# Editing a minibinder against an HTH psq-type domain

How does a small protein grip a surface where charged and polar side chains surround a little nonpolar area? Arginines, asparagines and glutamines interact well with water, so a binder must replace the interactions it displaces while also fitting the exposed carbon surfaces. That is the problem at this site on an HTH psq-type domain-containing protein from Bastillevirinae.

Target sequence: MREKHGMTGSRLYNIYRNMNQRCHNPKNTSFNKYGDKGIEVCTEWRNSPTAFMDWALDNGYSDKLTIDRVDPLDGYHPSNCRWIPLEENSRRASAGRKLVKGGKTPKLVNYNGKSQSMRDWADEFGIPYKTLHQRVRRHNGVIEEAFSILNKKERR

The 67-residue starting minibinder: GIPLPPDDSEAFRAATDLFFEAKSVDELRRVARAYAAAHPDSDLRPYVLEELRMQALEPFGEPAELQ

All structures and outcomes here are computed rather than measured. Each variant edits the current lead, meaning the best binder so far, and is compared with it.

## Leu44→Arg

Does Leu44→Arg make the starting design a better predicted binder?

Result: No, a worse one. In helix 3, the binder's Leu44 rests against target Pro49. With arginine, the binder cannot be placed reliably. Losing a nonpolar contact may be the cost in this sequence, though no dependable structure confirms it.

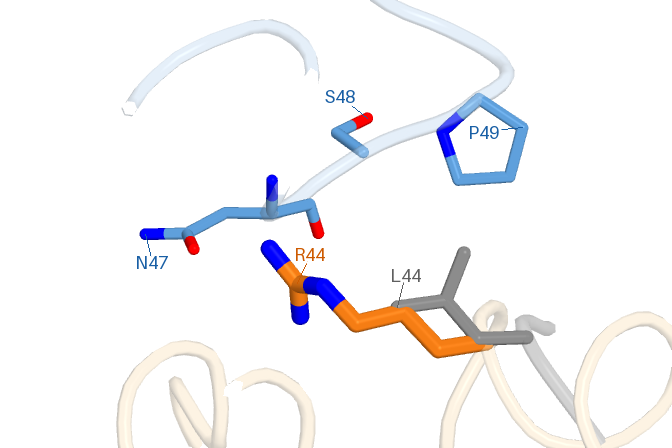
Leu44→Arg on the earlier pose, with the old side chain gray, the new one orange and target Asn47, Ser48 and Pro49 blue. Only one of the repeated predictions is pictured each time, with dashes for its possible hydrogen bonds; a bond that most other predictions lack is treated as absent in the text.

## Lys23→Arg/Met54→Gln

Is Lys23→Arg/Met54→Gln a favourable change for predicted binding?

Result: Yes, favourable, and both edits are carried forward. The binder's loop residue Lys23 has no lasting partner, while arginine grazes target Lys27. In helix 3, Gln54 lies against target Arg17, as methionine does, and binder Tyr47 gains contact with target Thr8. An amide may suit that charged neighbour better, but neither edit can be credited alone.

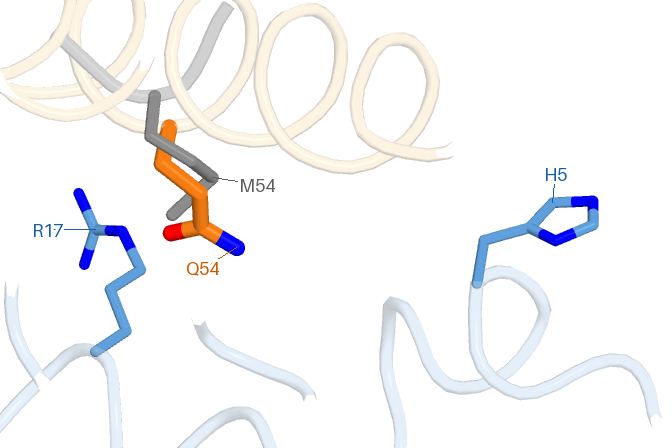
Met54→Gln with target His5 and Arg17.

## Glu51→Asp

Does Glu51→Asp strengthen modelled binding?

Result: No, predicted binding gets much weaker. From helix 3, binder Glu51 forms a salt bridge with target Arg17 and a hydrogen bond to target Gln21. The variant has no trustworthy bound arrangement. Aspartate keeps the charge but is one carbon shorter, which suggests that reach matters here.

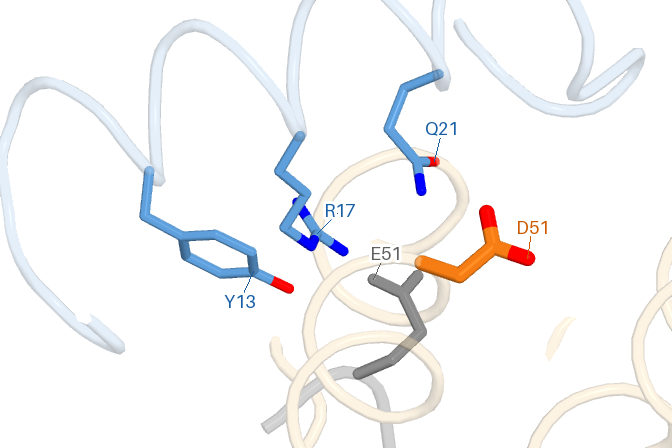
Glu51→Asp on the earlier pose, with target Tyr13, Arg17 and Gln21.

## Phe12→Trp

Would Phe12→Trp be expected to bind any differently from the current lead?

Result: Yes, more weakly in the prediction. Binder Phe12, in helix 1, sits against target Pro49. Tryptophan keeps that contact, adds the target's Tyr13 and Asn47, and hydrogen-bonds to its Tyr16. But the binder moves: its Asp43 meets target Arg2, while its Phe19 loses a backbone hydrogen bond to target Lys27 and its Gln55 loses a hydrogen bond to target Gln21. The larger ring seems to gain locally at the expense of the wider fit.

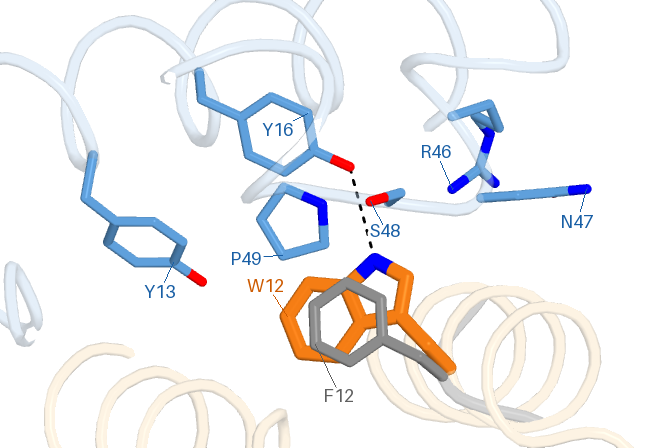
Phe12→Trp with the old binder laid onto the new pose, near target Tyr13, Tyr16, Asn47 and Pro49.

## Phe12→Glu/Phe20→Thr

Does Phe12→Glu/Phe20→Thr make a better binder in the model?

Result: No, a far worse one. In helix 1, binder Phe12 covers target Pro49, while Phe20 lies across the target's Gln21, His24 and Asn25 and makes a backbone hydrogen bond to its Lys27. The variant finds no convincing placement. Losing aromatic surface is a likely cause, though the two edits cannot be separated.

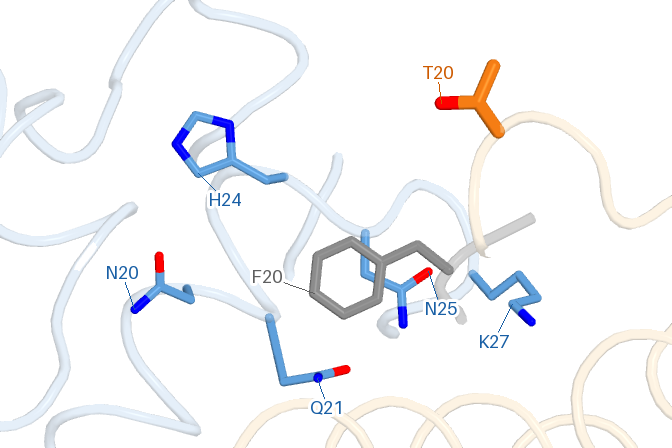
Phe20→Thr on the earlier pose, with target Gln21, His24, Asn25 and Lys27.

## Asp43→Gly

Does Asp43→Gly count as favourable for computed binding?

Result: No, it is strongly unfavourable. Asp43 lies in a binder loop with no consistent target contact, yet glycine leaves the complex uncertain. The contacts do not explain this. Glycine's flexibility might loosen the loop leading into helix 3.

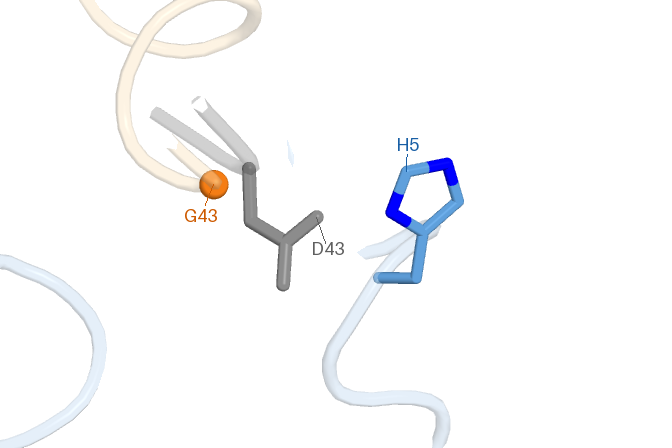
Asp43→Gly with target His5.

## Pro46→His

Is Pro46→His predicted to strengthen binding?

Result: No, modelled binding gets weaker. Binder Pro46, in helix 3, only brushes target Thr8, and the histidine variant has no dependable docking position. So light a contact explains little; proline's rigid ring may instead help shape the helix near its start.

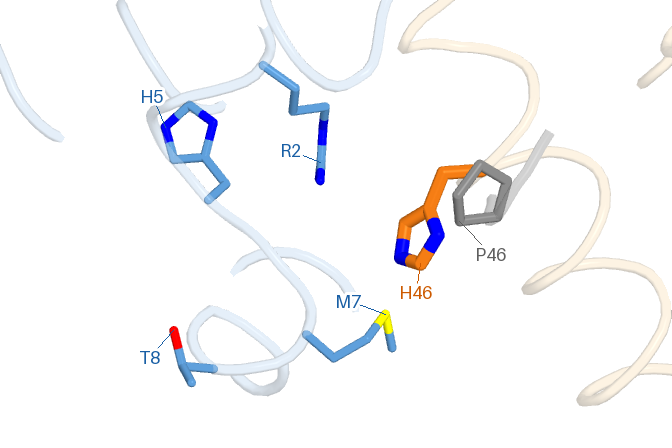
Pro46→His with target Arg2, His5, Met7 and Thr8.

## Leu44→Arg with Arg23 and Gln54 present

Would Leu44→Arg change how the current lead is predicted to bind?

Result: Yes, it is modelled to bind more strongly and becomes the current lead. The binder trades leucine's contact with target Pro49 for an arginine hydrogen bond to the backbone of target Asn47. It also shifts, losing the hydrogen bond from its Gln55 to target Gln21. The same edit hurts the starting design, so its value appears to depend on the surrounding sequence.

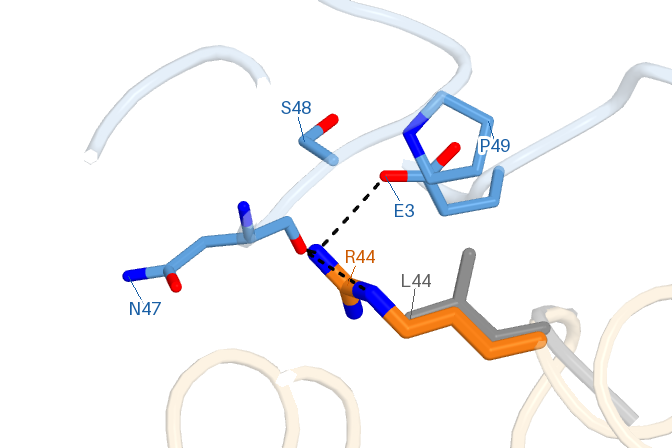
Leu44→Arg with target Glu3, Asn47, Ser48 and Pro49.

## Glu50→Ile

Does Glu50→Ile give a better predicted binder?

Result: No, a much worse one. Binder Glu50, in helix 3, leans on target Thr8, and with isoleucine no reliable complex emerges. A branched, nonpolar side chain may be a poor replacement for a flexible, charged one beside threonine's hydroxyl.

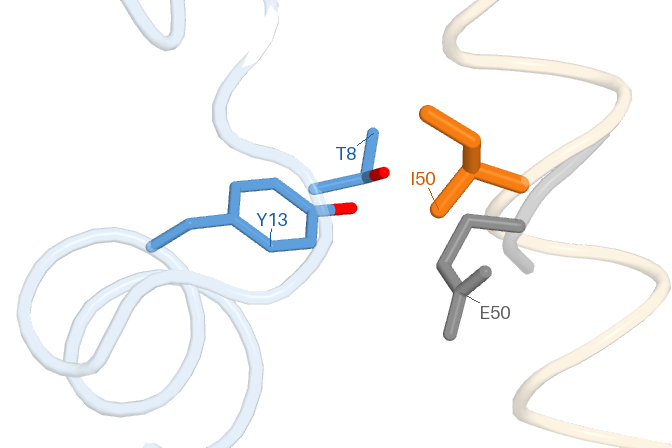
Glu50→Ile on the earlier pose, with target Thr8 and Tyr13.

## Tyr47→Thr

Is Tyr47→Thr expected to be favourable for binding?

Result: No, highly unfavourable. From helix 3, binder Tyr47 nestles among the target's Thr8, Tyr13, Pro49 and Met53 and hydrogen-bonds to the backbone of its His5. Threonine leaves the binding geometry unresolved, probably because it is too small to span this largely nonpolar patch.

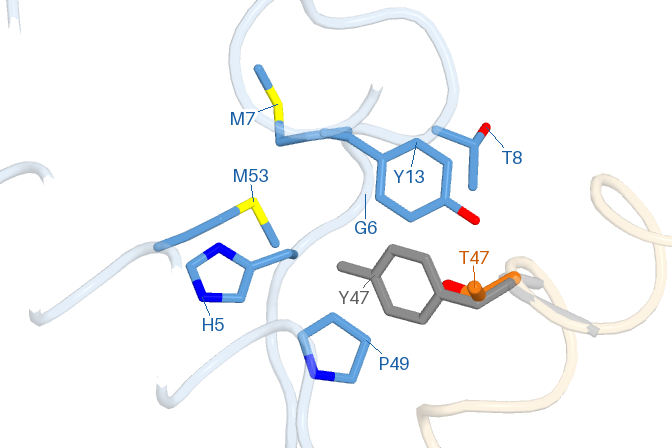
Tyr47→Thr on the earlier pose, with target His5, Thr8, Tyr13, Pro49 and Met53.

## Tyr47→Phe/Glu62→Gln

Does Tyr47→Phe/Glu62→Gln strengthen computed binding?

Result: No, it weakens in the model. Phenylalanine preserves the ring's packing but lacks the hydroxyl, and the hydrogen bond to target His5 disappears. In a binder loop, Glu62 touches and hydrogen-bonds to target Thr29, whereas glutamine holds no regular contact. The binder also repositions. Either lost bond could contribute.

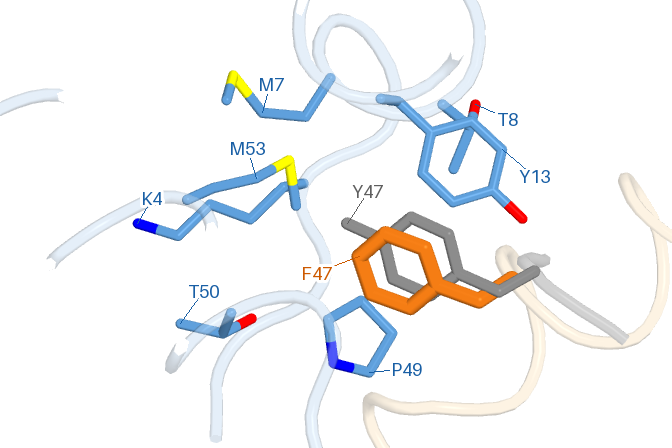
Tyr47→Phe with target Thr8, Tyr13, Pro49 and Met53.

## Glu62→Trp

Would Glu62→Trp make any difference to predicted binding?

Result: Yes, it becomes far weaker. Tryptophan replaces the loop glutamate that bonds to target Thr29, and the binder's position becomes doubtful. A bulky indole cannot accept hydrogen bonds as a carboxylate does, and it may also be hard to accommodate.

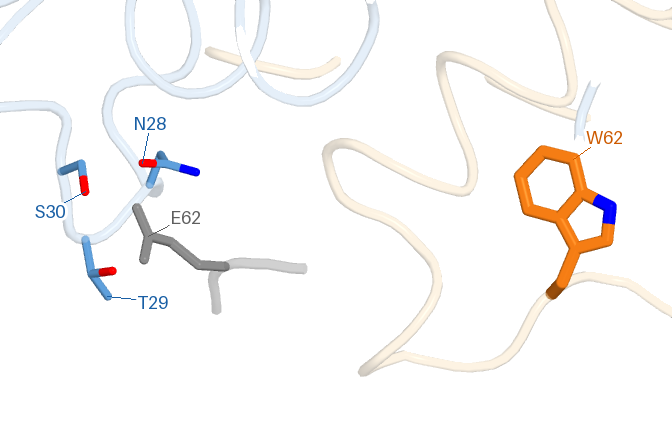
Glu62→Trp on the earlier pose, with target Asn28, Thr29 and Ser30.

## Glu50→Met

Does Glu50→Met make a better modelled binder?

Result: No, a far worse one. Methionine keeps glutamate's contact with target Thr8 and adds target Tyr13 as the binder shifts. That extra packing does not explain the decline. Taken with isoleucine, it suggests that this position prefers charge or polarity.

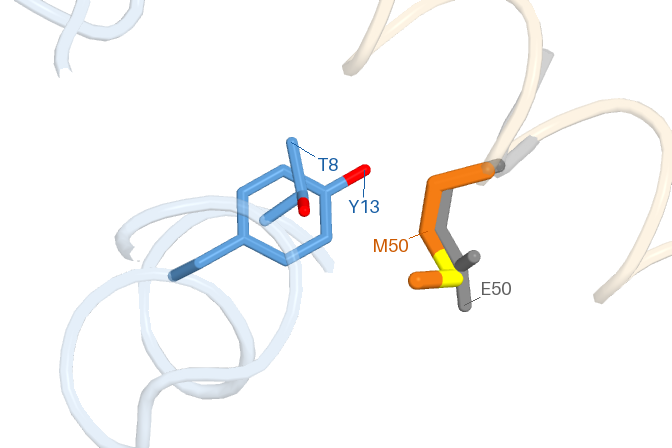
Glu50→Met with target Thr8 and Tyr13.

## Ser9→Gln

Is Ser9→Gln a favourable edit for predicted binding?

Result: No, very unfavourable. Binder Ser9, in helix 1, sits against target Asn47, and glutamine yields no credible placement. Two amides could in principle hydrogen-bond, but there may be too little room for the longer side chain.

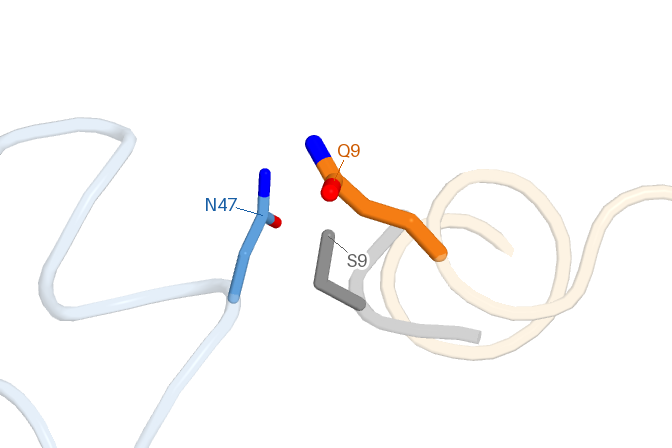
Ser9→Gln with target Asn47.

## Phe19→Lys

Is Phe19→Lys expected to strengthen binding?

Result: No, predicted binding drops sharply. Binder Phe19, in helix 1, makes only glancing contact with target Lys27, yet lysine leaves the complex poorly defined. Repulsion between the lysines is one possibility; another is that the ring supports the binder's own fold.

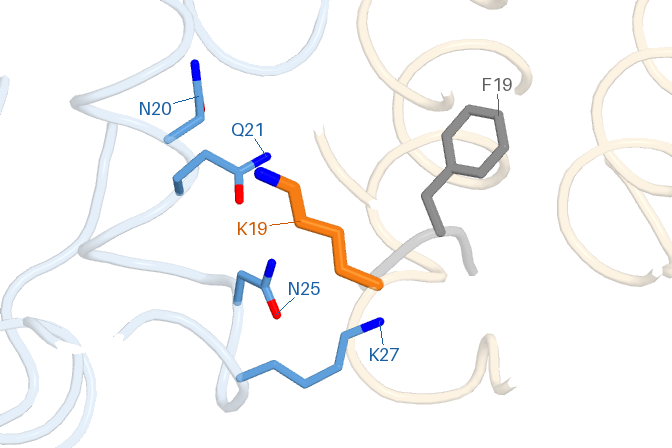
Phe19→Lys on the earlier pose, with target Asn20, Gln21, Asn25 and Lys27.

## Gln54→Ile

Would Gln54→Ile alter computed binding relative to the current lead?

Result: Yes, it weakens it. Both side chains contact target Arg17 from helix 3, but the binder settles differently with isoleucine. A flexible polar amide may fit beside that arginine better than a branched hydrocarbon.

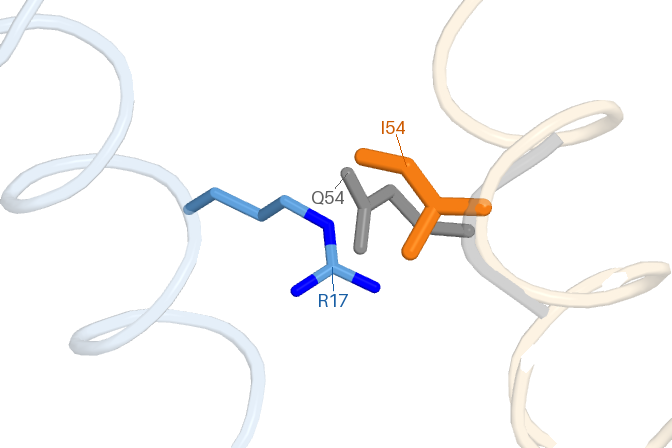
Gln54→Ile with target Arg17.

## Ser9→Leu

Does Ser9→Leu produce a better predicted binder?

Result: No, a much worse one. Where serine fits against target Asn47, leucine gives no clear bound arrangement. Polar glutamine and nonpolar leucine both fare badly, pointing to size as the likely problem.

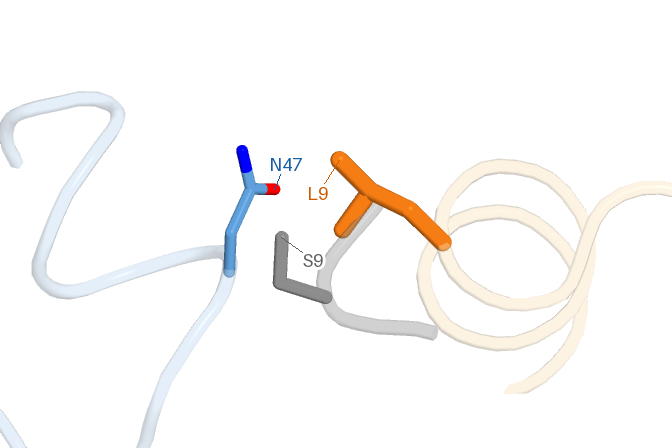
Ser9→Leu with target Asn47.

## Ser9→Gly

Is Ser9→Gly favourable for modelled binding?

Result: Yes, favourable, and it joins the current lead. Serine's packing against target Asn47 dwindles to a faint touch with glycine, and the binder shifts. Removing the side chain may let helix 1 seat more comfortably, consistent with the penalties for larger residues.

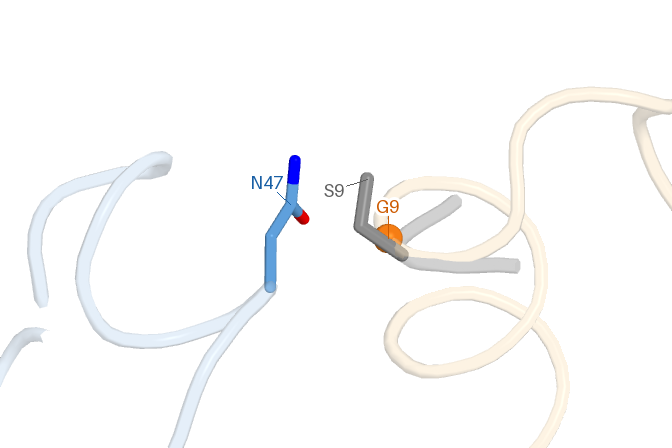
Ser9→Gly with target Asn47.

## The final design

The best design carries Ser9→Gly/Lys23→Arg/Leu44→Arg/Met54→Gln. It is predicted to bind far better than the start, with a confidently modelled interface.

Final sequence: GIPLPPDDGEAFRAATDLFFEARSVDELRRVARAYAAAHPDSDRRPYVLEELRQQALEPFGEPAELQ

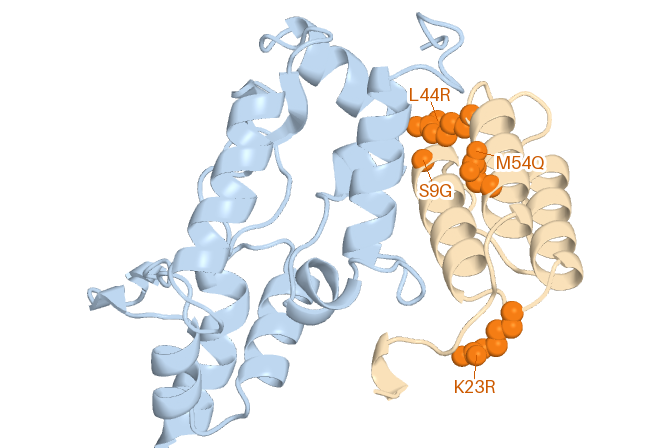
The whole final complex, with the target pale blue, the binder pale orange and side chains that differ from the start as orange spheres.

## What this target wants from a binder

The predictions favour aromatic packing bordered by well-placed polar groups. On binder helix 3, that means tyrosine at 47 against the target's Met7, Thr8, Tyr13, Pro49 and Met53, and a full-length glutamate at 51 reaching its Arg17 and Gln21. They also favour binder Glu50 beside target Thr8 and binder Gln54, introduced together with Arg23, beside target Arg17. With that pair present, arginine is preferred at 44, where it bonds to the backbone of target Asn47.

On helix 1, the preferred design keeps Phe12 against target Asn47 and Pro49, Phe20 across target Gln21, His24 and Asn25, and glycine at 9. Binder Asp17 forms a salt bridge with target Arg46, binder Glu10 and Arg13 hydrogen-bond to target Asn47, and the binder's loop residue Ala22 makes a backbone hydrogen bond to target Lys27, though no variant tests these positions.

The predictions disfavour added bulk at binder positions 9, 12 and 62, shorter side chains at 47 and 51, hydrophobic replacements at 50 and isoleucine at 54. They also favour keeping the binder's Phe19, Asp43 and Pro46, which seem to matter despite having little contact with the target.